An arginine on a strand of the Veg protein from Fastidiosipila sanguinis stands out at this binding site, where several side chains of a starting nanobody converge on it. All structures and binding effects described here are computed estimates that experiments would have to confirm.

Target sequence: MCKKDIEACIGKKVRLKTNGGRKRTIIREGIVEDCYPKVFTVRCIRKSQDDPELVTYSYIDILTDTVEIAVEPEAAEIIQENYAKLEEAIKKENEAIIAAKKAEAEEAKDSEVLED

Starting nanobody: QVQLVESGGGLVQAGGSLRLSCAASGFISSGYSGHWYRQAPGKEREWVAAIDESGDTKHYADSVKGRFTISRDNAKNTVYLQMNSLKPEDTAVYYCNVDRRYGGTLRPYYWGQGTQVTVSA

The two are predicted to dock like this:
Amino acid sequence: MCKKDIEACIGKKVRLKTNGGRKRTIIREGIVEDCYPKVFTVRCIRKSQDDPELVTYSYIDILTDTVEIAVEPEAAEIIQENYAKLEEAIKKENEAIIAAKKAEAEEAKDSEVLED
Amino acid sequence: QVQLVESGGGLVQAGGSLRLSCAASGFISSGYSGHWYRQAPGKEREWVAAIDESGDTKHYADSVKGRFTISRDNAKNTVYLQMNSLKPEDTAVYYCNVDRRYGGTLRPYYWGQGTQVTVSA
């Protein structure tokens, strides 16, 4: 599952955040370049001469949330059918919340009108 | 759909302060990581700061450390950037960026439209 998702990101811009307990958090942006059986590589957009050009990440670190990988939504939708279904469910829930708040406001307004 | 609205930009004299806000909607919960970026005219967009979902872990670019503070109010679903000791070099359009996991391995990210910050000498 993880490898297949990352393979679909080859050529796509990603942001990688390394969540280390006692280690410093590292944030990198780059293009997914190659996928191997247990690891993949990212060609990083360098912001300084100290930044590495090519970085290797393991799928296990993604699966354990040791490394977070973020992508543009369109890439995620193409790769993971569940994203489209989940976004639609979130949209519907938000619309319901907004409608409920409007109904509460209308009830408060009607109560004010009925007041002597 | 996820929407981000930045506010709080404006014109300020060097040495002054501004607080930027990024209100997020379209999420079921506050389980997202927040980021600020900026882009000055004629330059590439650069990362400025990040904050995790809980607000406990914060990170800054070297150019803003000690002057900028990222924070969040999860009850308001809002991420903030307090900018102190502003310099003309901080002049840029500031963009909010958030990401969260929806159920898969990948975290979709979303951009706001940006808010202009101008620091006069």

That arginine is the target's R15. The binder's H35, Y37 and N97 hydrogen-bond to it, and D99 forms a salt bridge. Further along, the binder's CDR3 loop pairs backbone to backbone with the target strand at I69 and V71 and reaches neighboring helices.

Numbering is sequential along each chain and follows no antibody scheme. Mutations are in the binder, in CDR3 unless noted, and their contact partners belong to the target. Each variant is built on and compared with the current lead, initially the starting nanobody.

## Variant 1: D99E/Y110R

D99 pairs with R15 and rests on A70, close to the like charge of E68, while Y110 lies against P73. Here's the takeaway: predicted binding deteriorates sharply. No reliable pose emerges. The longer acid may misalign the salt bridge, or arginine may replace the ring on P73 poorly.

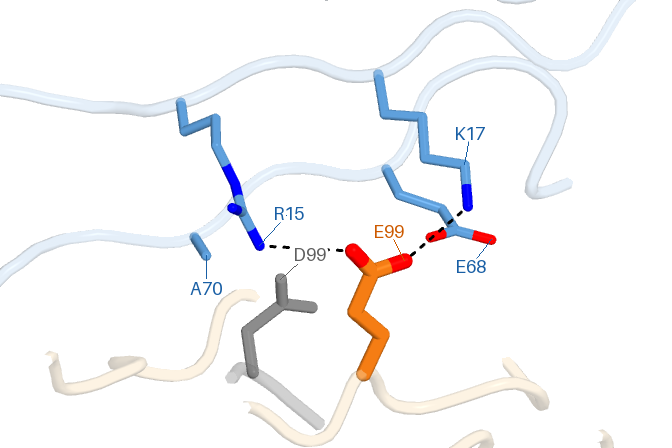
D99E near target R15, K17, E68 and A70, with the old side chain gray, the new one orange and target residues blue. In every panel, a dashed line is a polar contact in that particular model; some don't hold up in repeat predictions, and the text doesn't count them.

## Variant 2: Y102G/R107I/Y110W

Y102 contacts Y83 and L86, and Y110 contacts P73. R107 pairs with the strand backbone and forms a salt bridge with E68. The interface is predicted to become much weaker. The binder finds no dependable placement, perhaps partly because isoleucine cannot complement E68.

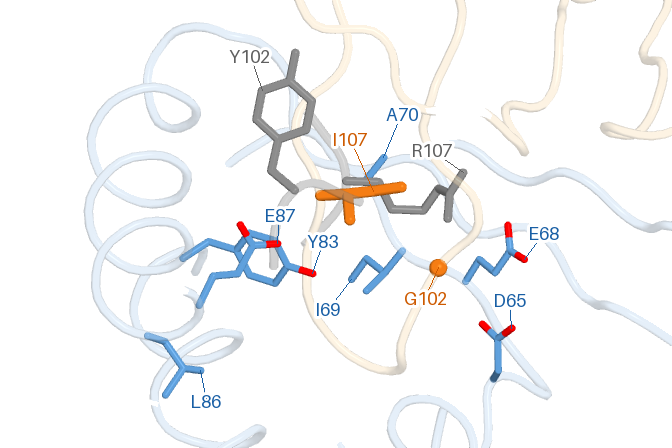
R107I and Y102G with target D65, E68, I69, A70, Y83, L86 and E87.

## Variant 3: Y102I/G103R/T105G

Y102 lies on Y83 and L86, which G103 only grazes. T105 touches C2, D5 and I62 and hydrogen-bonds to D5. The computed call is better, and this becomes the current lead.

I102 moves onto A76 and Q80, while R103 takes over Y83 and pairs with E87. G105 makes little contact, but the binder's R107 now reaches D65 and its R101 bonds to the L63 backbone. Glycine's flexibility may let the loop resettle, although no mutation is tested alone.

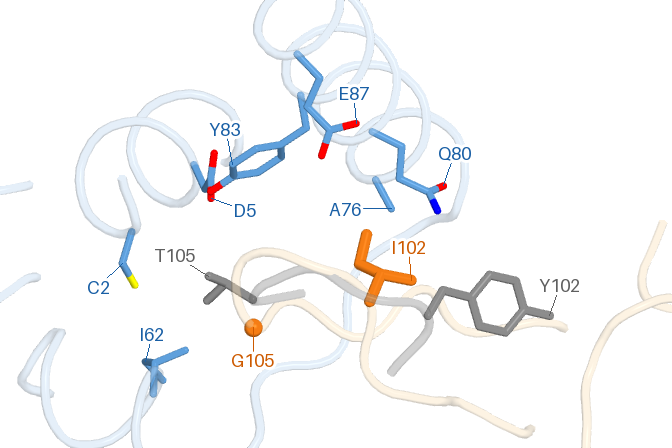
T105G and Y102I with target C2, D5, I62, A76, Q80, Y83 and E87.

## Variant 4: N97Q/D99Y

Both original residues engage R15, one by hydrogen bond and one by charge. Predicted binding falls steeply, and no convincing complex forms. Removing the countercharge while enlarging both side chains probably disrupts the fit around the arginine.

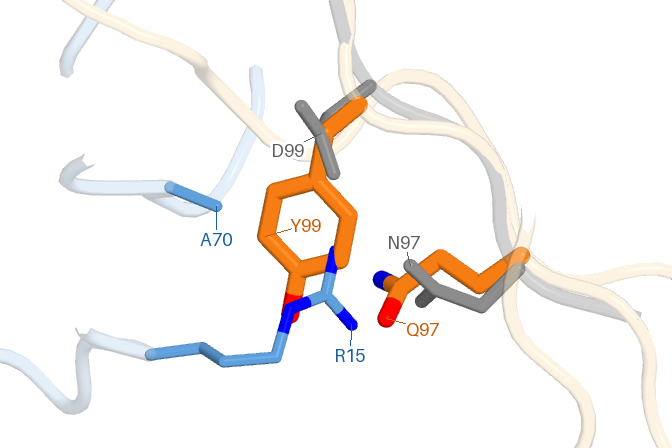
D99Y and N97Q laid onto the earlier design's pose, beside target R15 and A70.

## Variant 5: R103L/P108F

R103 contacts Y83 and E87, and P108 sits on A76. Under these mutations, the interface is expected to weaken.

L103 lies against Y83 and L86, and F108 spreads over V71, P73, I79 and Q80. However, the E87 salt bridge goes, and the binder's R101 loses its bond to L63. The new hydrophobic contacts apparently fail to repay these losses.

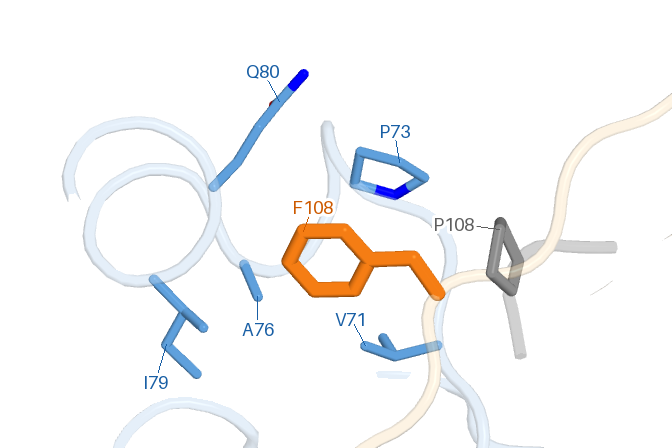
P108F with target V71, P73, A76, I79 and Q80.

## Variant 6: N97S/R101T/L106F

N97 bonds to R15, R101 holds L63 and D65, and L106 nestles among D5, I69, V71 and I79. The predicted call is worse.

S97 keeps the R15 bond and F106 adds I6, but T101 has no stable partner. The binder's R107 also loses its pairing with D65, so poorer charge matching is a plausible cause.

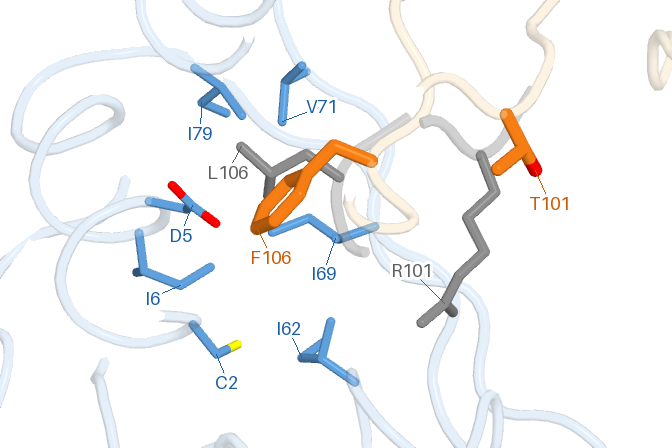
L106F and R101T with target C2, D5, I6, I62, I69, V71 and I79.

## Variant 7: I102Y/R107Y

I102 touches A76 and Q80, while R107 forms salt bridges with D65 and E68. Modelled binding deteriorates greatly, with no trustworthy pose. The starting design accommodates Y102, which casts more suspicion on the lost charge at 107, though the loop has since changed.

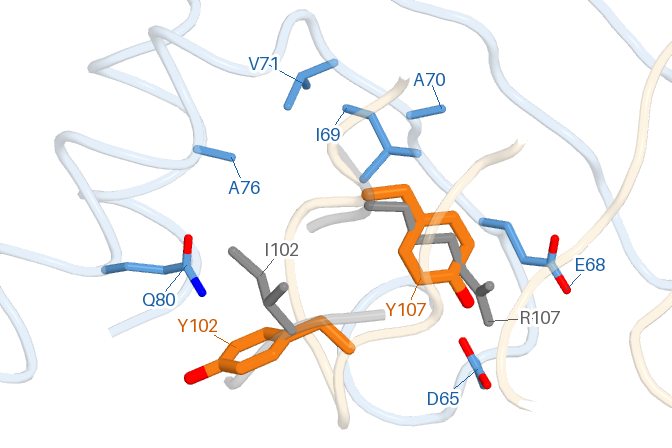
R107Y and I102Y laid onto the earlier design's pose, with target D65, E68, I69, A70, V71, A76 and Q80.

## Variant 8: D99N/G104D

D99 supplies the countercharge to R15, and G104 brushes C2, D5, L63 and Y83. The interface is predicted to become far weaker, and its geometry is unresolved. Asparagine keeps aspartate's shape without its charge, while D104 may bring an acid too near the target's D5. Either could be responsible.

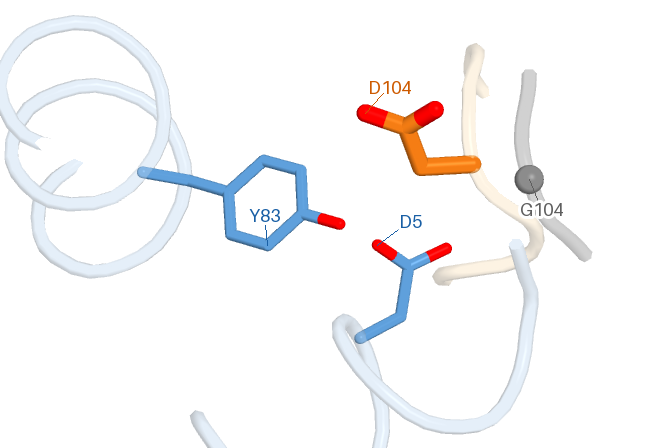
G104D with target D5 and Y83.

## Variant 9: R107P/P108I/Y109F

R107 and Y109 make the backbone bonds to I69 and V71, and P108 rests on A76. The computed call is much worse, with no settled binding mode. Proline has no backbone NH to donate, so at 107 it probably interrupts strand pairing as well as removing a charge.

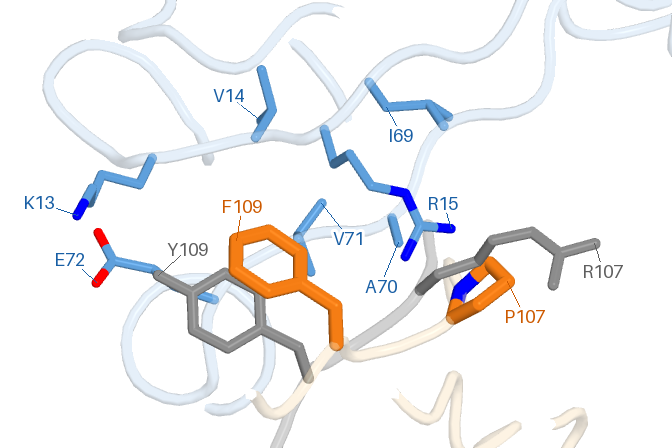
Y109F and R107P with target K13, V14, R15, I69, A70, V71 and E72.

## Variant 10: R101G/R103Y

R101 engages L63 and D65, and R103 engages Y83 and E87. The takeaway is a large drop in predicted binding.

Y103 still meets Y83, but G101 has no lasting contact. The salt bridges to E87 and D65 vanish, including the one from the binder's R107 to D65. These acidic target residues appear to favor positive partners.

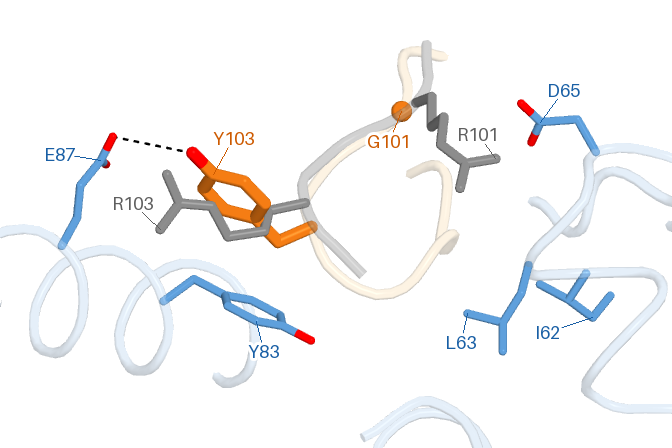
R103Y and R101G with target I62, L63, D65, Y83 and E87.

## Variant 11: R107G/Y109L/Y110F

R107 and Y109 lie along the strand, together covering E68, A70, V71 and E72, while Y110 meets P73. A much weaker interface is expected, and no pose is well supported. Glycine removes the side chain at 107 and may loosen the paired backbone.

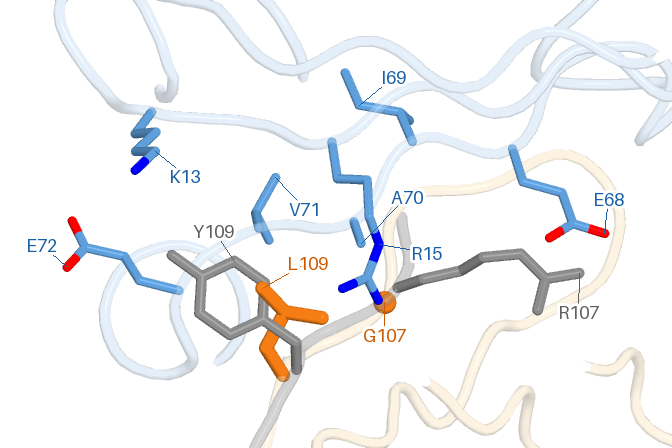
Y109L and R107G laid onto the earlier design's pose, with target K13, R15, E68, I69, A70, V71 and E72.

## Variant 12: R101K/R107Y

Both arginines pair with D65; R101 also bonds to the L63 backbone, and R107 reaches E68. The predicted call is far worse.

K101 retains its salt bridge but loses L63. Y107 preserves strand pairing and lies over E68, I69 and A70 without offering a charge. Backbone pairing and packing seem insufficient to replace the lost polar contacts.

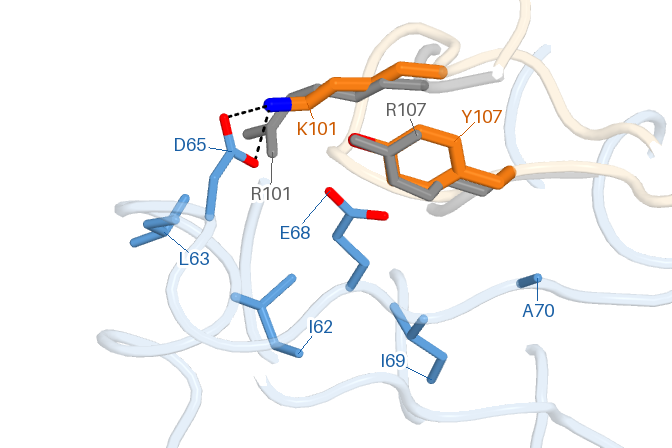
R107Y and R101K with target I62, L63, D65, E68, I69 and A70.

## Variant 13: G104A/Y109M

G104 skims C2, D5, L63 and Y83. Y109 covers A70, V71 and E72, with backbone bonding to V71. Predicted binding improves, making this the current lead.

M109 keeps those contacts and adds R15, while A104 just brushes L63. The binder's W111 gains a hydrogen bond to E72 and its R103 one to Q80, though I102 leaves the helix. A flexible chain at 109 may fit better than a ring, but alanine could also help by stiffening the loop.

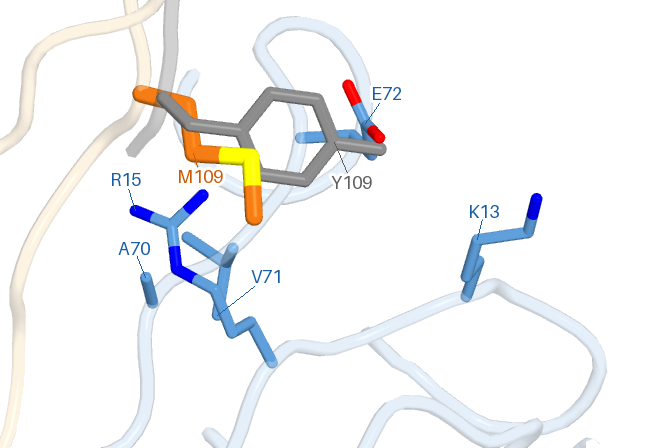
Y109M with target K13, R15, A70, V71 and E72.

## Variant 14: L106I/P108V/M109R

L106 now touches I79, P108 grazes V71 and A76, and M109 spans R15, A70, V71 and E72. The interface is predicted to strengthen, and all three mutations pass into the current lead.

I106 contacts D5 and I69, and V108 contacts P73 and A76. R109 keeps the V71 backbone bond and forms salt bridges with E29 and E72, which may offset its proximity to R15. Isoleucine and valine favor extended backbones, so they may also support strand pairing.

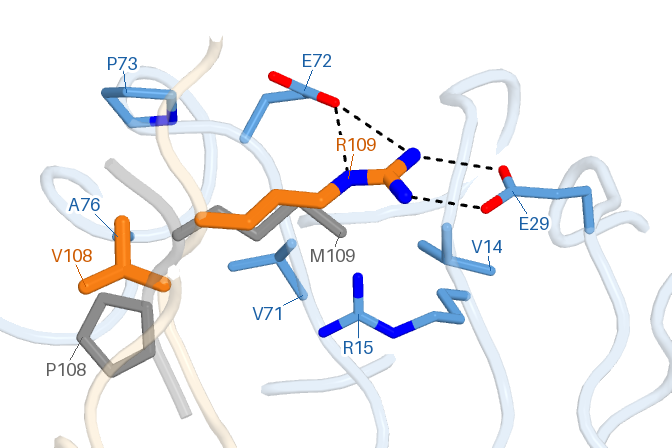
M109R and P108V with target V14, R15, E29, V71, E72, P73 and A76.

## Variant 15: N97S/R107Y

N97 bonds to R15. R107 lies over E68 and A70 and pairs with the strand, now without a salt bridge. The computed call is worse.

Y107 reproduces those contacts, whereas S97 loses R15. Serine reaches R15 in variant 6, so its shorter side chain may make the bond unreliable. Losing positive charge near E68 could also contribute.

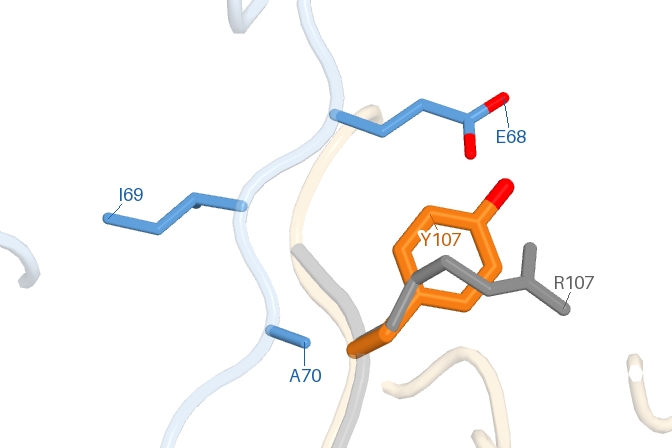
R107Y with target E68, I69 and A70.

## Variant 16: N97L/G105T/I106V

N97 holds R15, G105 uses its backbone to bond with D65 and I69, and I106 touches D5 and I69. Predicted binding deteriorates markedly.

T105 keeps the I69 bond and adds I62, while V106 meets M1 and I69. L97 makes no stable contact, and the binder's H35 and Y37 also lose R15. A nonpolar residue here probably unsettles the polar network around the arginine.

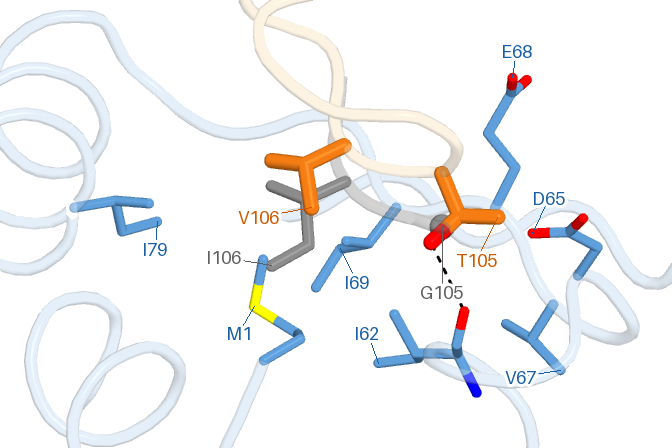
G105T and I106V with target M1, I62, D65, V67, E68, I69 and I79.

## Variant 17: R103K/A104L/G105P

R103 rests on Y83 and A104 on L63, while G105 bonds to D65 and I69. Under these mutations, the modelled interface becomes weaker.

K103 stays on Y83, but L104 finds no steady partner. P105 touches I62 and L63 and gives up the backbone bonds, a plausible cost of proline's rigid ring and missing NH.

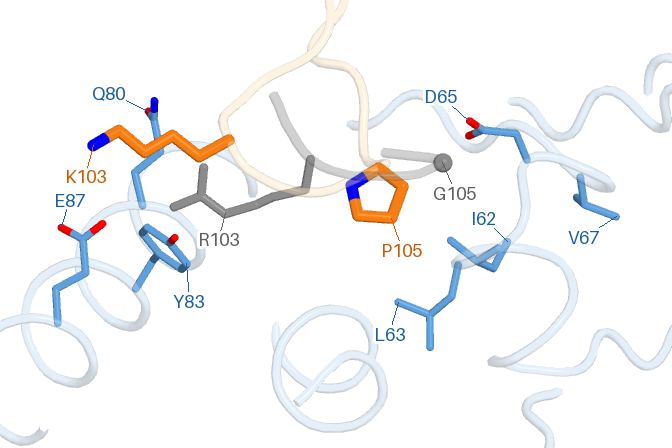
G105P and R103K with target I62, L63, D65, V67, Q80, Y83 and E87.

## Variant 18: I102V/V108A/R109Q

I102 touches A76, V108 touches P73 and A76, and R109 pairs with E29 and E72. The predicted call is much worse.

V102 shifts to Q80, and A108 makes only glancing contact. Q109 keeps the V71 backbone bond but cannot form salt bridges. The binder's Y37 and W111 lose their hydrogen bonds too, suggesting that lost charge and thinner packing loosen the surrounding interface.

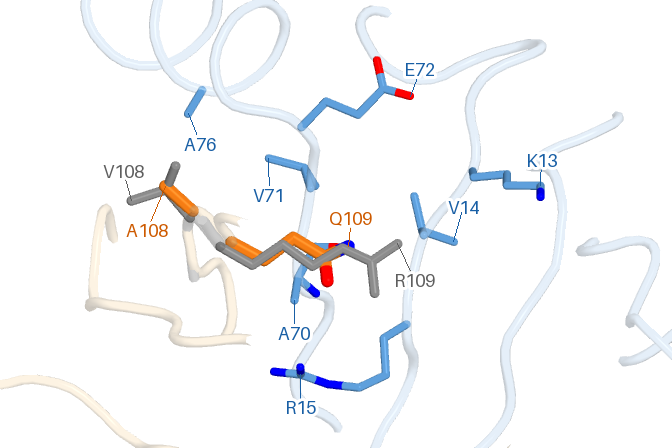
R109Q and V108A with target K13, V14, R15, A70, V71, E72 and A76.

## Variant 19: H59I/I106E/R109V

H59, in CDR2, rests on T25. I106 contacts D5 and I69, and R109 links E29 and E72. The takeaway is a severe loss of predicted binding, with no credible pose. E106 would put an acid beside D5 and the nonpolar I69, and V109 removes a countercharge, though neither effect is isolated.

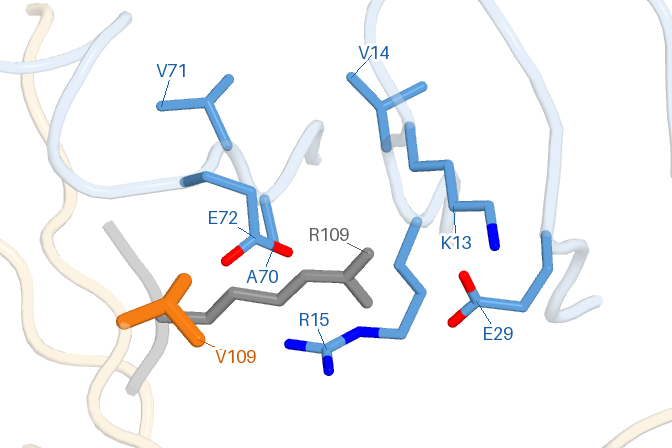
R109V laid onto the earlier design's pose, with target K13, V14, R15, E29, A70, V71 and E72.

## What the target favors

The best design overall is variant 14, which carries Y102I/G103R/G104A/T105G/L106I/P108V/Y109R relative to the start. Its interface is confidently modelled, and its predicted binding is far better than the starting nanobody's.

Final sequence: QVQLVESGGGLVQAGGSLRLSCAASGFISSGYSGHWYRQAPGKEREWVAAIDESGDTKHYADSVKGRFTISRDNAKNTVYLQMNSLKPEDTAVYYCNVDRRIRAGIRVRYWGQGTQVTVSA

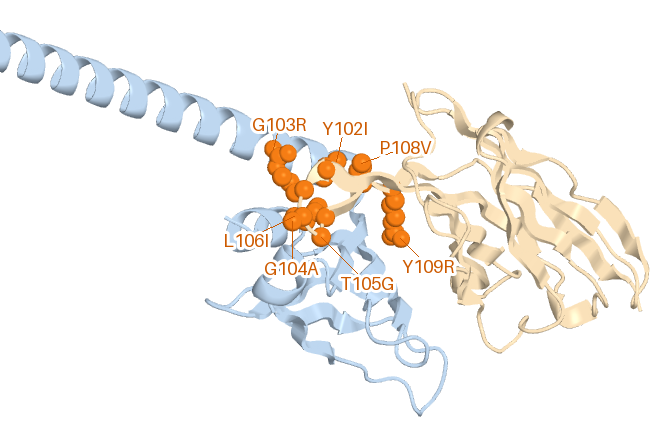
The whole final complex, with the target pale blue, the binder pale orange and side chains that differ from the start as orange spheres.

The predictions favor surrounding the target's R15 with polar partners: the binder's H35, Y37, N97 and negatively charged D99. They also favor backbone pairing from binder positions 105, 107 and 109 to the target's I69 and V71.

Along that strand, the preferred binder residues are glycine at 105, arginine at 107 over the target's E68, and arginine at 109 between its E29 and E72. Medium-sized aliphatic side chains suit 102, 106 and 108, against the target's A76, I69 and P73. Arginines at 101 and 103 are also favored, although the final model shows neither in a salt bridge.

Because mutations come in groups, these preferences remain inferences. The predictions argue against replacing binder N97 or D99, putting proline at 105 or 107, placing acids near the target's D5, and trading the loop's positive charges for extra hydrophobic contact.